# Substitutions in a minibinder against a MarR family regulator

The target was a MarR family transcriptional regulator from Alphaproteobacteria.

Target sequence: MSKAKPAVATGEILEDPAFEVANRVFFRLYQCSNLMHKNGTRFMADYGSTTQQWAVLGALARPRVRTQGMSVKDLIEFLLLSRQNLTAVLDRLEARGWVERVKDPEDGRSRLIRLTAKGEKTWAQMLNTIRAFYEAALDGFSLEDQILLYRLLDRMKDKLSTV

Starting minibinder: SQLDKDILELLGLAYENPEVESPIVNLAWSILQFVKSGNDPSKAEAFLKSAQKSIKKIRKKIAPEDAQEIVDLVVEILKKHGFDAEAYLN

Structure prediction before any mutation:
């Protein structure tokens, strides 16, 4: 998306229905992302946690990776965050004792990030608050609505990844 | 509903197999729509083609035993809901 708004609000851009719909879709995505961060962080106020910290903890809590952890490269690819942003989040999580860096047994020069025991306990406690946030945000959505939205967002993510 | 629970179980395998998340999500959506249509015979060919395409992508990307777990669940879900897909999907 190369423009945030049309050059002429009542001109040719407003008379292009495909562009108008696309513009509304991306603007709604922008609004939803901002609200997710704002209200998600408010729901996590008791933990002093941002939605980005929440996302990193969730990635590390997945059963396939929980025991050995994930590399920074794999976290970047999984979360689609910049390296600089991810590093800042990891530093804060490490300072809180929620994550640790361990040597990769397959490559002694690389490090894996994983949850500490304290991080696992904190994540388990946060899950109740996360569930409440999801239930509030998706109230009135059927399971079918949620699966359709998930499918459409997944397709958009794939397309955006190749632009 | 029982269909909702079955679809959630299938989506759990997307969580377990992130490399094939997209084809699993597509599969879950296709099953949901087909079963909700009452297994509409006029839609069965298109549904099976879509499911076969998703399964092909899955088999290419992950270990055979993990892919088979997904296929077995899909066949089981469809059979539970009145559509025998084993010959087409296995």
């Amino acid at each position: 998306m190369s423009k945030a708004k049309p050059a002429v609000a009542t001109g040719e851009i407003l008379e292009d229905p495909a562009f108008e719909v696309a513009n509304r879709v991306f603007f709604r995505l922008y609004q939803c992302s901002n609200l997710m961060h704002k209200n998600g962080t408010r729901f996590m106020a008791d933990y002093g946690s941002t939605t980005q910290q929440w996302a990193v903890l969730g990635a590390l809590a997945r059963p396939r990776v929980r025991t050995q952890g994930m590399s920074v490269k794999d976290l970047i690819e999984f979360l689609l965050l910049s390296r600089q942003n991810l590093t800042a989040v990891l530093d804060r999580l490490e300072a809180r004792g929620w994550v640790e860096r361990v040597k990769d047994p397959e490559d002694g020069r690389s490090r894996l990030i994983r949850l500490t025991a304290k991080g696992e306990k904190t994540w388990a406690q946060m899950l109740n608050t996360i569930r409440a946030f999801y239930e509030a945000a998706l109230d009135g959505f059927s399971l079918e609505d949620q699966i359709l939205l998930y499918r459409l967002l997944d397709r958009m993510k794939d397309k955006l990844s190749t632009v | 509903s029982q269909l909702d629970k079955d679809i959630l179980e299938l989506l759990g395998l997307a969580y377990e197999n992130p490399e094939v998340e997209s084809p699993i999500v597509n599969l879950a959506w296709s099953i949901l729509q087909f079963v909700k249509s009452g297994n509409d015979p006029s839609k069965a060919e298109a549904f099976l083609k879509s499911a076969q395409k998703s399964i092909k992508k899955i088999r290419k990307k992950i270990a055979p035993e993990d892919a088979q777990e997904i296929v077995d669940l899909v066949v089981e879900i469809l059979k539970k809901h009145g559509f025998d897909a084993e010959a087409y999907l296995n």

Every structure and binding outcome here is a computed prediction, with no measurement behind it.

Trial 1. Variant L8Y with N26H behaved in the predictions as a compromised binder, so the starting design remained the incumbent. Leu8, in the binder's first helix, had rested against target Leu143, while Asn26, in its second, had hydrogen-bonded to target Arg151. The variant could not be placed reliably on the target, and neither substitution could be blamed alone.

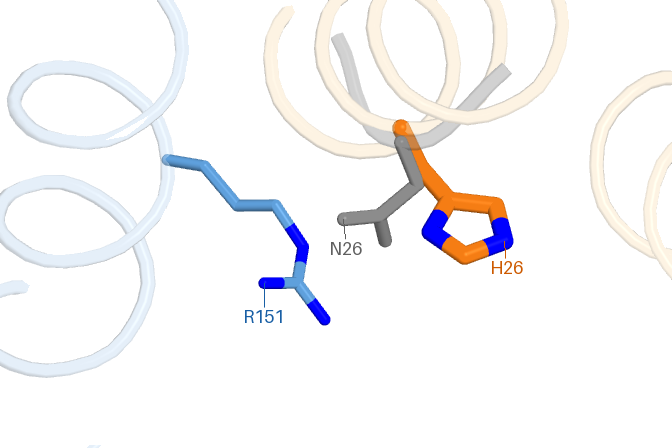
N26H beside target Arg151, with the old side chain in gray, the new one in orange and the target in blue. Here and below, any dashes link polar atoms that lie close in one sampled model; the discussion ignores those that don't recur across predictions.

Trial 2. Judged against the incumbent, the P18D variant's predicted hold on the target was far firmer. Pro18, in a binder loop, had only grazed target Arg62, whereas aspartate formed a salt bridge with it. Binder Glu19 also gained a salt bridge to target Arg64, and binder Glu21 no longer sat near the like charge of target Asp154. Matching an arginine-rich target loop with negative charge probably drove the gain. P18D was carried forward.

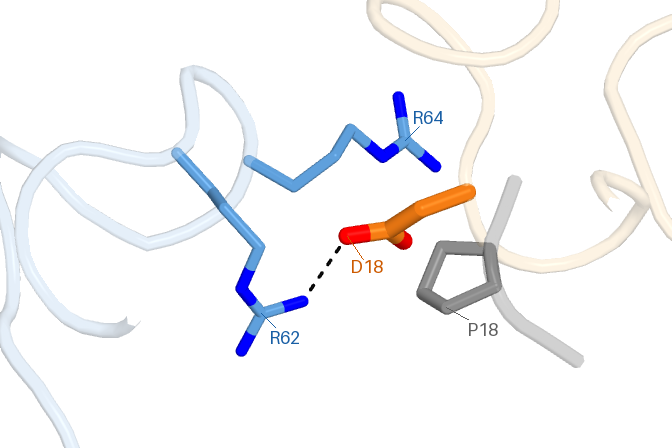
P18D with target Arg62 and Arg64.

Trial 3. Introduced into this binder, W29H was a large setback for predicted binding. Trp29, in the second helix, had lain across target Glu144, Ile147, Leu148 and Arg151. Histidine kept Ile147 and Arg151, adding a hydrogen bond to the latter, but lost Glu144 and Leu148. That bond, and new packing of binder Asp18 against target Arg64, apparently could not make up for the smaller ring.

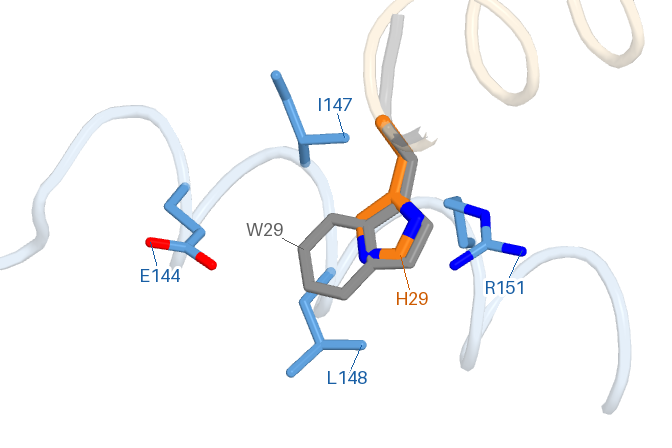
W29H among target Glu144, Ile147, Leu148 and Arg151.

Trial 4. Variant W29I led to a large loss of predicted affinity. Isoleucine still touched target Ile147, Leu148 and Arg151 but fell short of Glu144, and binder Val25 lost its contact with target Arg151. Being hydrophobic seemed insufficient here without tryptophan's breadth.

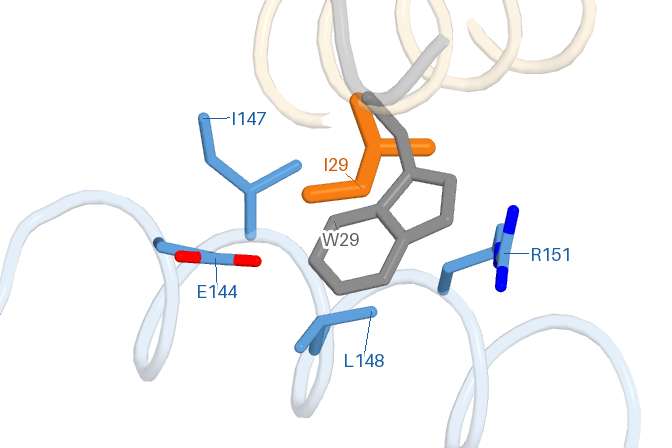
W29I with target Glu144, Ile147, Leu148 and Arg151.

Trial 5. After I7E, the computed affinity was about the same. Ile7, in the first helix, had leaned on target Leu143, while glutamate only brushed Leu143 and Ile147. Binder Asp18 gained packing against target Arg62. The isoleucine contact looked dispensable, but the substitution was not kept.

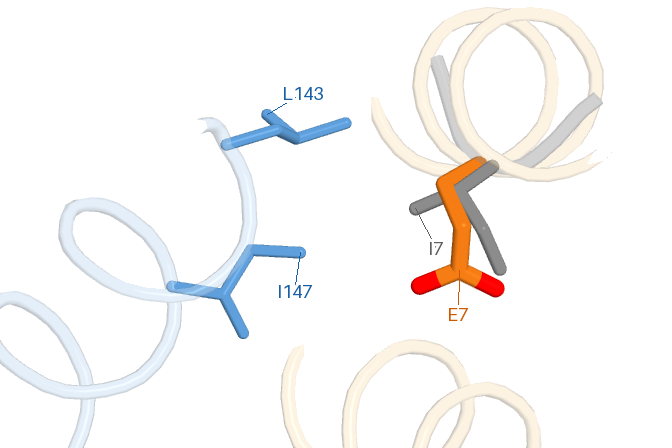
I7E near target Leu143 and Ile147.

Trial 6. With S22D swapped in, the design ended up a weaker predicted binder. Ser22, in the second helix, had hydrogen-bonded to target Asp154. Aspartate bonded to target Tyr150 instead and put a negative charge near Asp154. Trading a hydroxyl partner for a repelling carboxylate was the likely cost.

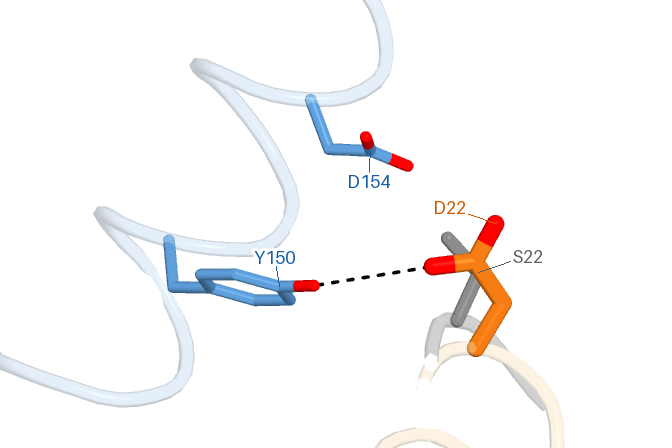
S22D with target Tyr150 and Asp154.

Trial 7. Variant N26D was modelled as a binder roughly equivalent to the incumbent and was not retained. The hydrogen bond from binder Asn26 to target Arg151 became a salt bridge. Charged groups give up favorable contacts with water when they pair, which may explain why the bridge brought no clear benefit.

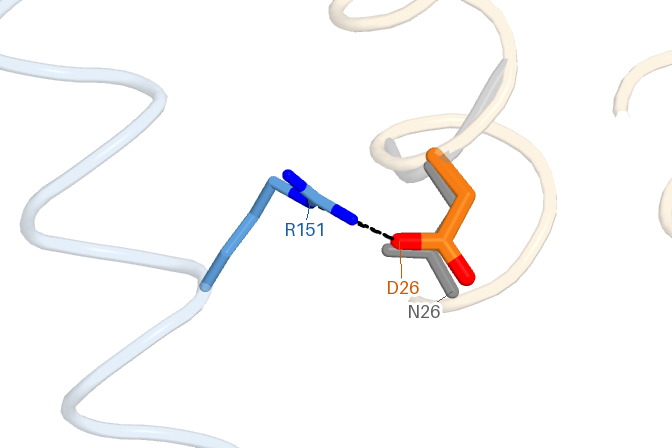
N26D beside target Arg151.

Trial 8. Compared with the incumbent, the W29D variant had a looser predicted hold. Aspartate touched target Ile147 and Arg151 and formed a salt bridge with the arginine, but gave up Glu144 and Leu148. Binder Val25 also parted from target Arg151. The charge pairing perhaps explained why this loss was milder than with histidine or isoleucine.

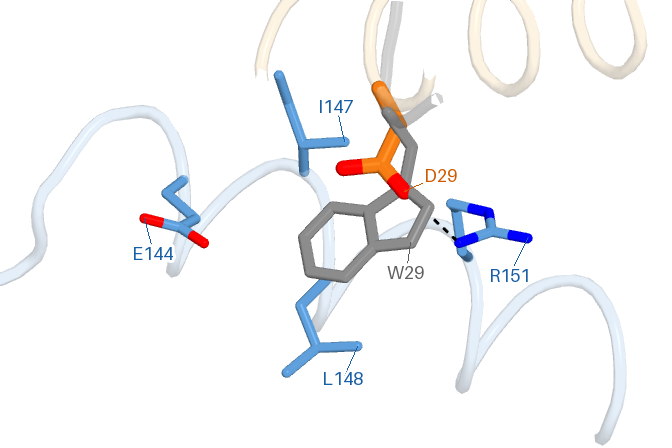
W29D among target Glu144, Ile147, Leu148 and Arg151.

Trial 9. Introduced together, L11I and W29D were a setback for predicted binding. Ile11, in the first helix, met target Ile147 as leucine had, and binder Asp18 gained packing against target Arg62. Asp29 again traded tryptophan's broad coverage for a salt bridge to target Arg151. The result resembled W29D alone, suggesting that L11I made little difference.

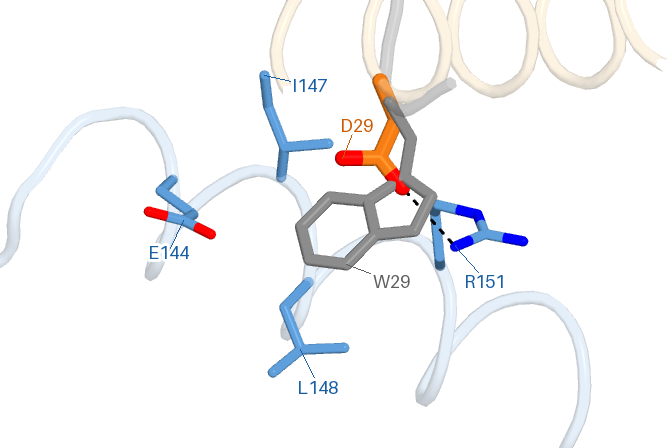
W29D, from the paired substitution, with target Glu144, Ile147, Leu148 and Arg151.

Trial 10. Variant V25F produced a gain in predicted affinity. Val25, in the second helix, had sat against target Tyr150 and Arg151; phenylalanine contacted Ile147 and Tyr150 instead, and binder Asp18 gained packing against target Arg62. A larger aromatic side chain plausibly suited this nonpolar stretch of target helix. V25F joined P18D in the incumbent.

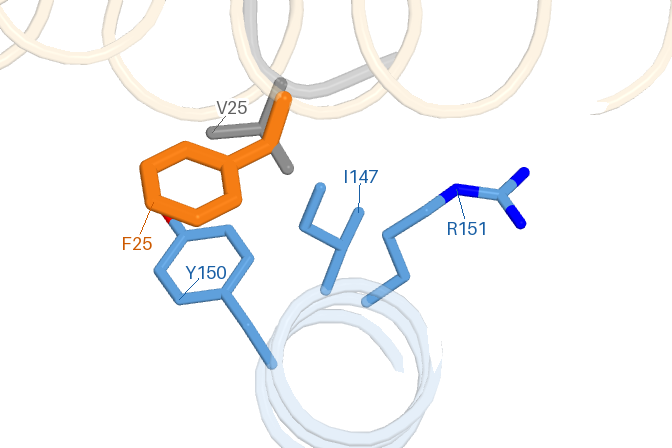
V25F with target Ile147, Tyr150 and Arg151.

Trial 11. After A28E, the expected affinity was far lower. Like the alanine before it, this second-helix glutamate only skimmed target Ile147. However, packing was lost between binder Leu11 and target Ile147, and between binder Asp18 and target Arg62. A longer, charged side chain beside a hydrophobic patch may have unsettled the surrounding fit.

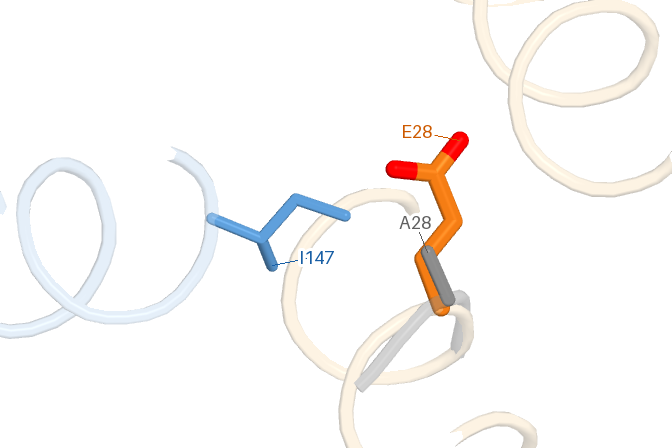
A28E near target Ile147.

Trial 12. Swapping in L11W and K36T left a much weaker predicted binder. Trp11 still touched target Ile147, but Thr36, in the second helix, lost lysine's salt bridge to target Glu144 and made no lasting contact. Binder Asp18 also stopped packing against target Arg62. Crowding at position 11, the missing contact at 36, or both could have been responsible.

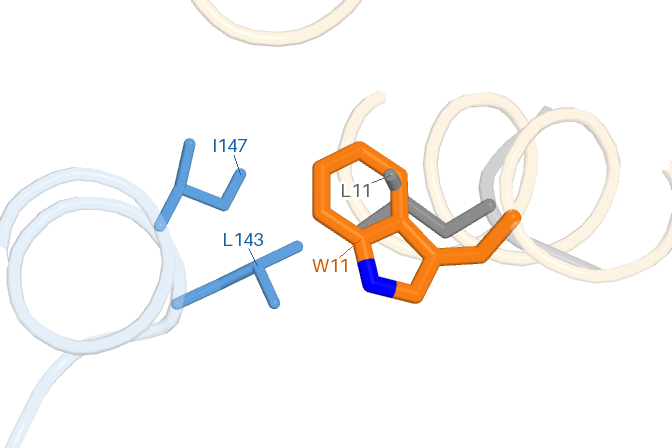
L11W with target Leu143 and Ile147.

Trial 13. Variant Y15E behaved in the predictions much like the incumbent, which stayed in place. Tyr15, in the first helix, had rested on Pro63 in the target's loop, and glutamate hardly reached it. That ring contact appeared to contribute little.

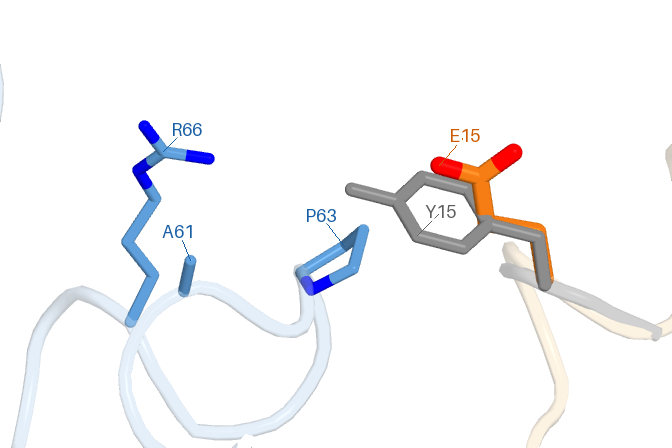
Y15E near target Ala61, Pro63 and Arg66.

Trial 14. Judged against the incumbent, the F25K variant's modelled hold was far looser. Binder Phe25 had covered target Ile147 and Tyr150, but the lysine variant had no trustworthy bound arrangement from which to read contacts. A charged group was presumably a poor match for that nonpolar surface.

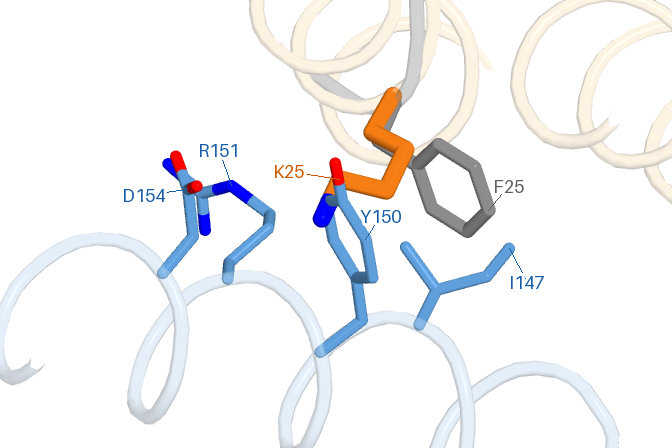
F25K laid onto the earlier design's pose, with target Ile147, Tyr150, Arg151 and Asp154.

Trial 15. Introduced as a pair, E21F and F25M set predicted binding back. Phe21, in the second helix, stayed against target Tyr150 but lacked glutamate's hydrogen bond to it. Met25 retained contact with target Ile147 and Tyr150, using a flexible chain in place of a ring. Either change might have caused the loss.

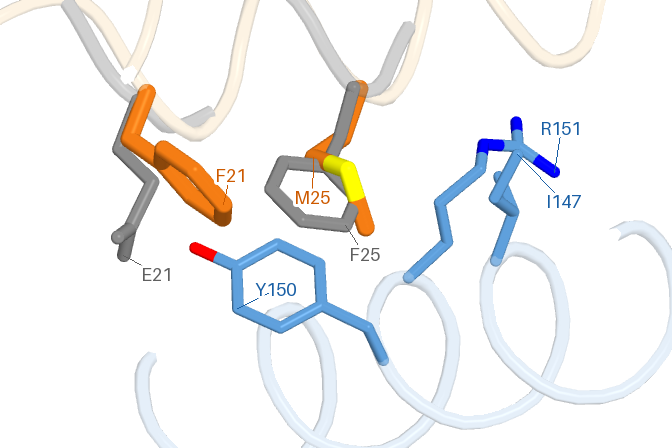
F25M and E21F with target Ile147, Tyr150 and Arg151.

Trial 16. Variant I31V with K36M gave a gain in predicted affinity. Neither isoleucine nor valine at position 31, in the second helix, made a persistent target contact. Met36 packed against target Glu144 in place of lysine's salt bridge. Meanwhile, binder Glu19 lost its bridge to target Arg64, and binder Phe25 its contact with target Ile147. These contacts did not explain the gain, and neither substitution was tested alone. Both were carried forward.

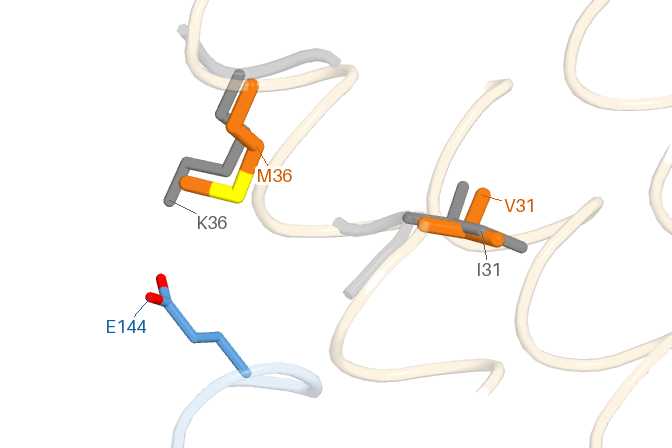
K36M and I31V with target Glu144.

Trial 17. After L8E and N26D, the computed affinity was essentially unchanged, and neither was kept. Binder Glu8 lay against target Leu143 as leucine had, possibly through the nonpolar part of its side chain. Binder Asp26 again formed a salt bridge with target Arg151 without evident benefit.

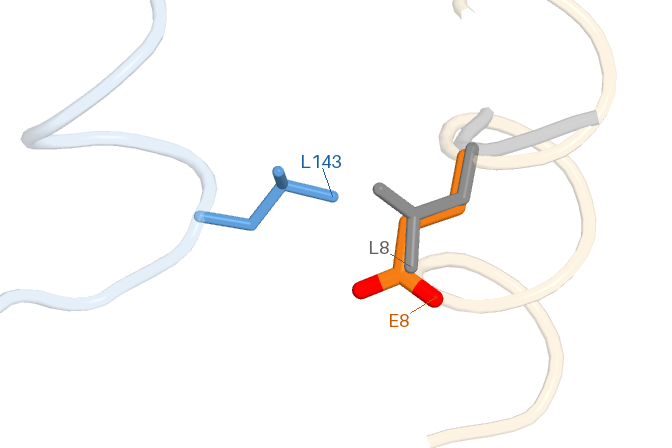
L8E beside target Leu143.

The best design overall carried P18D, V25F, I31V and K36M. It had a confidently modelled interface and was predicted to bind far better than the start.

Final sequence: SQLDKDILELLGLAYENDEVESPIFNLAWSVLQFVMSGNDPSKAEAFLKSAQKSIKKIRKKIAPEDAQEIVDLVVEILKKHGFDAEAYLN

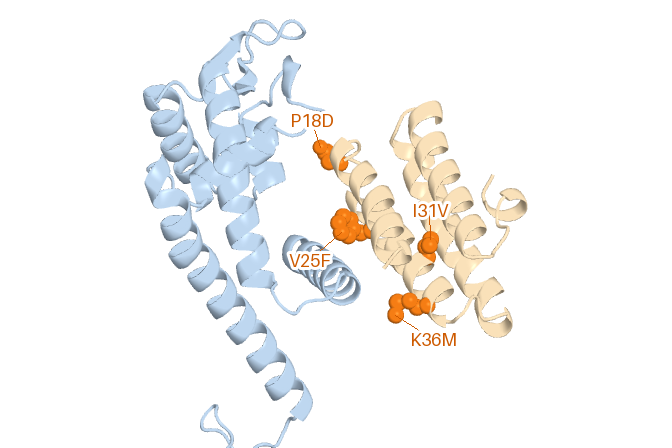
The whole final complex, with the target in pale blue, the binder in pale orange and the side chains that differ from the start as orange spheres.

Against this target, the predictions favored aromatic side chains facing its helix and negative charge facing its arginine-rich loop. Binder Trp29 spanned target Glu144, Ile147, Leu148 and Arg151, and every smaller replacement tried there did worse. Binder Phe25, against target Tyr150, was preferred to valine or lysine. Binder Asp18, which brought the largest predicted gain, ended up paired with target Arg62 and Arg64.

Around those positions, the predictions favored a neutral hydrogen-bonding serine at binder position 22, opposite target Asp154, and accepted asparagine or aspartate at 26, opposite target Arg151. Binder Val31 and Met36 were favored as a pair, and the case for keeping Leu11 and Glu21 also rested only on paired substitutions. Positions 7 and 15 tolerated glutamate, as did 8 alongside N26D. The changes to avoid were shrinking Trp29 and placing aspartate at 22, lysine at 25 or glutamate at 28, where charge met either a like charge or a nonpolar surface.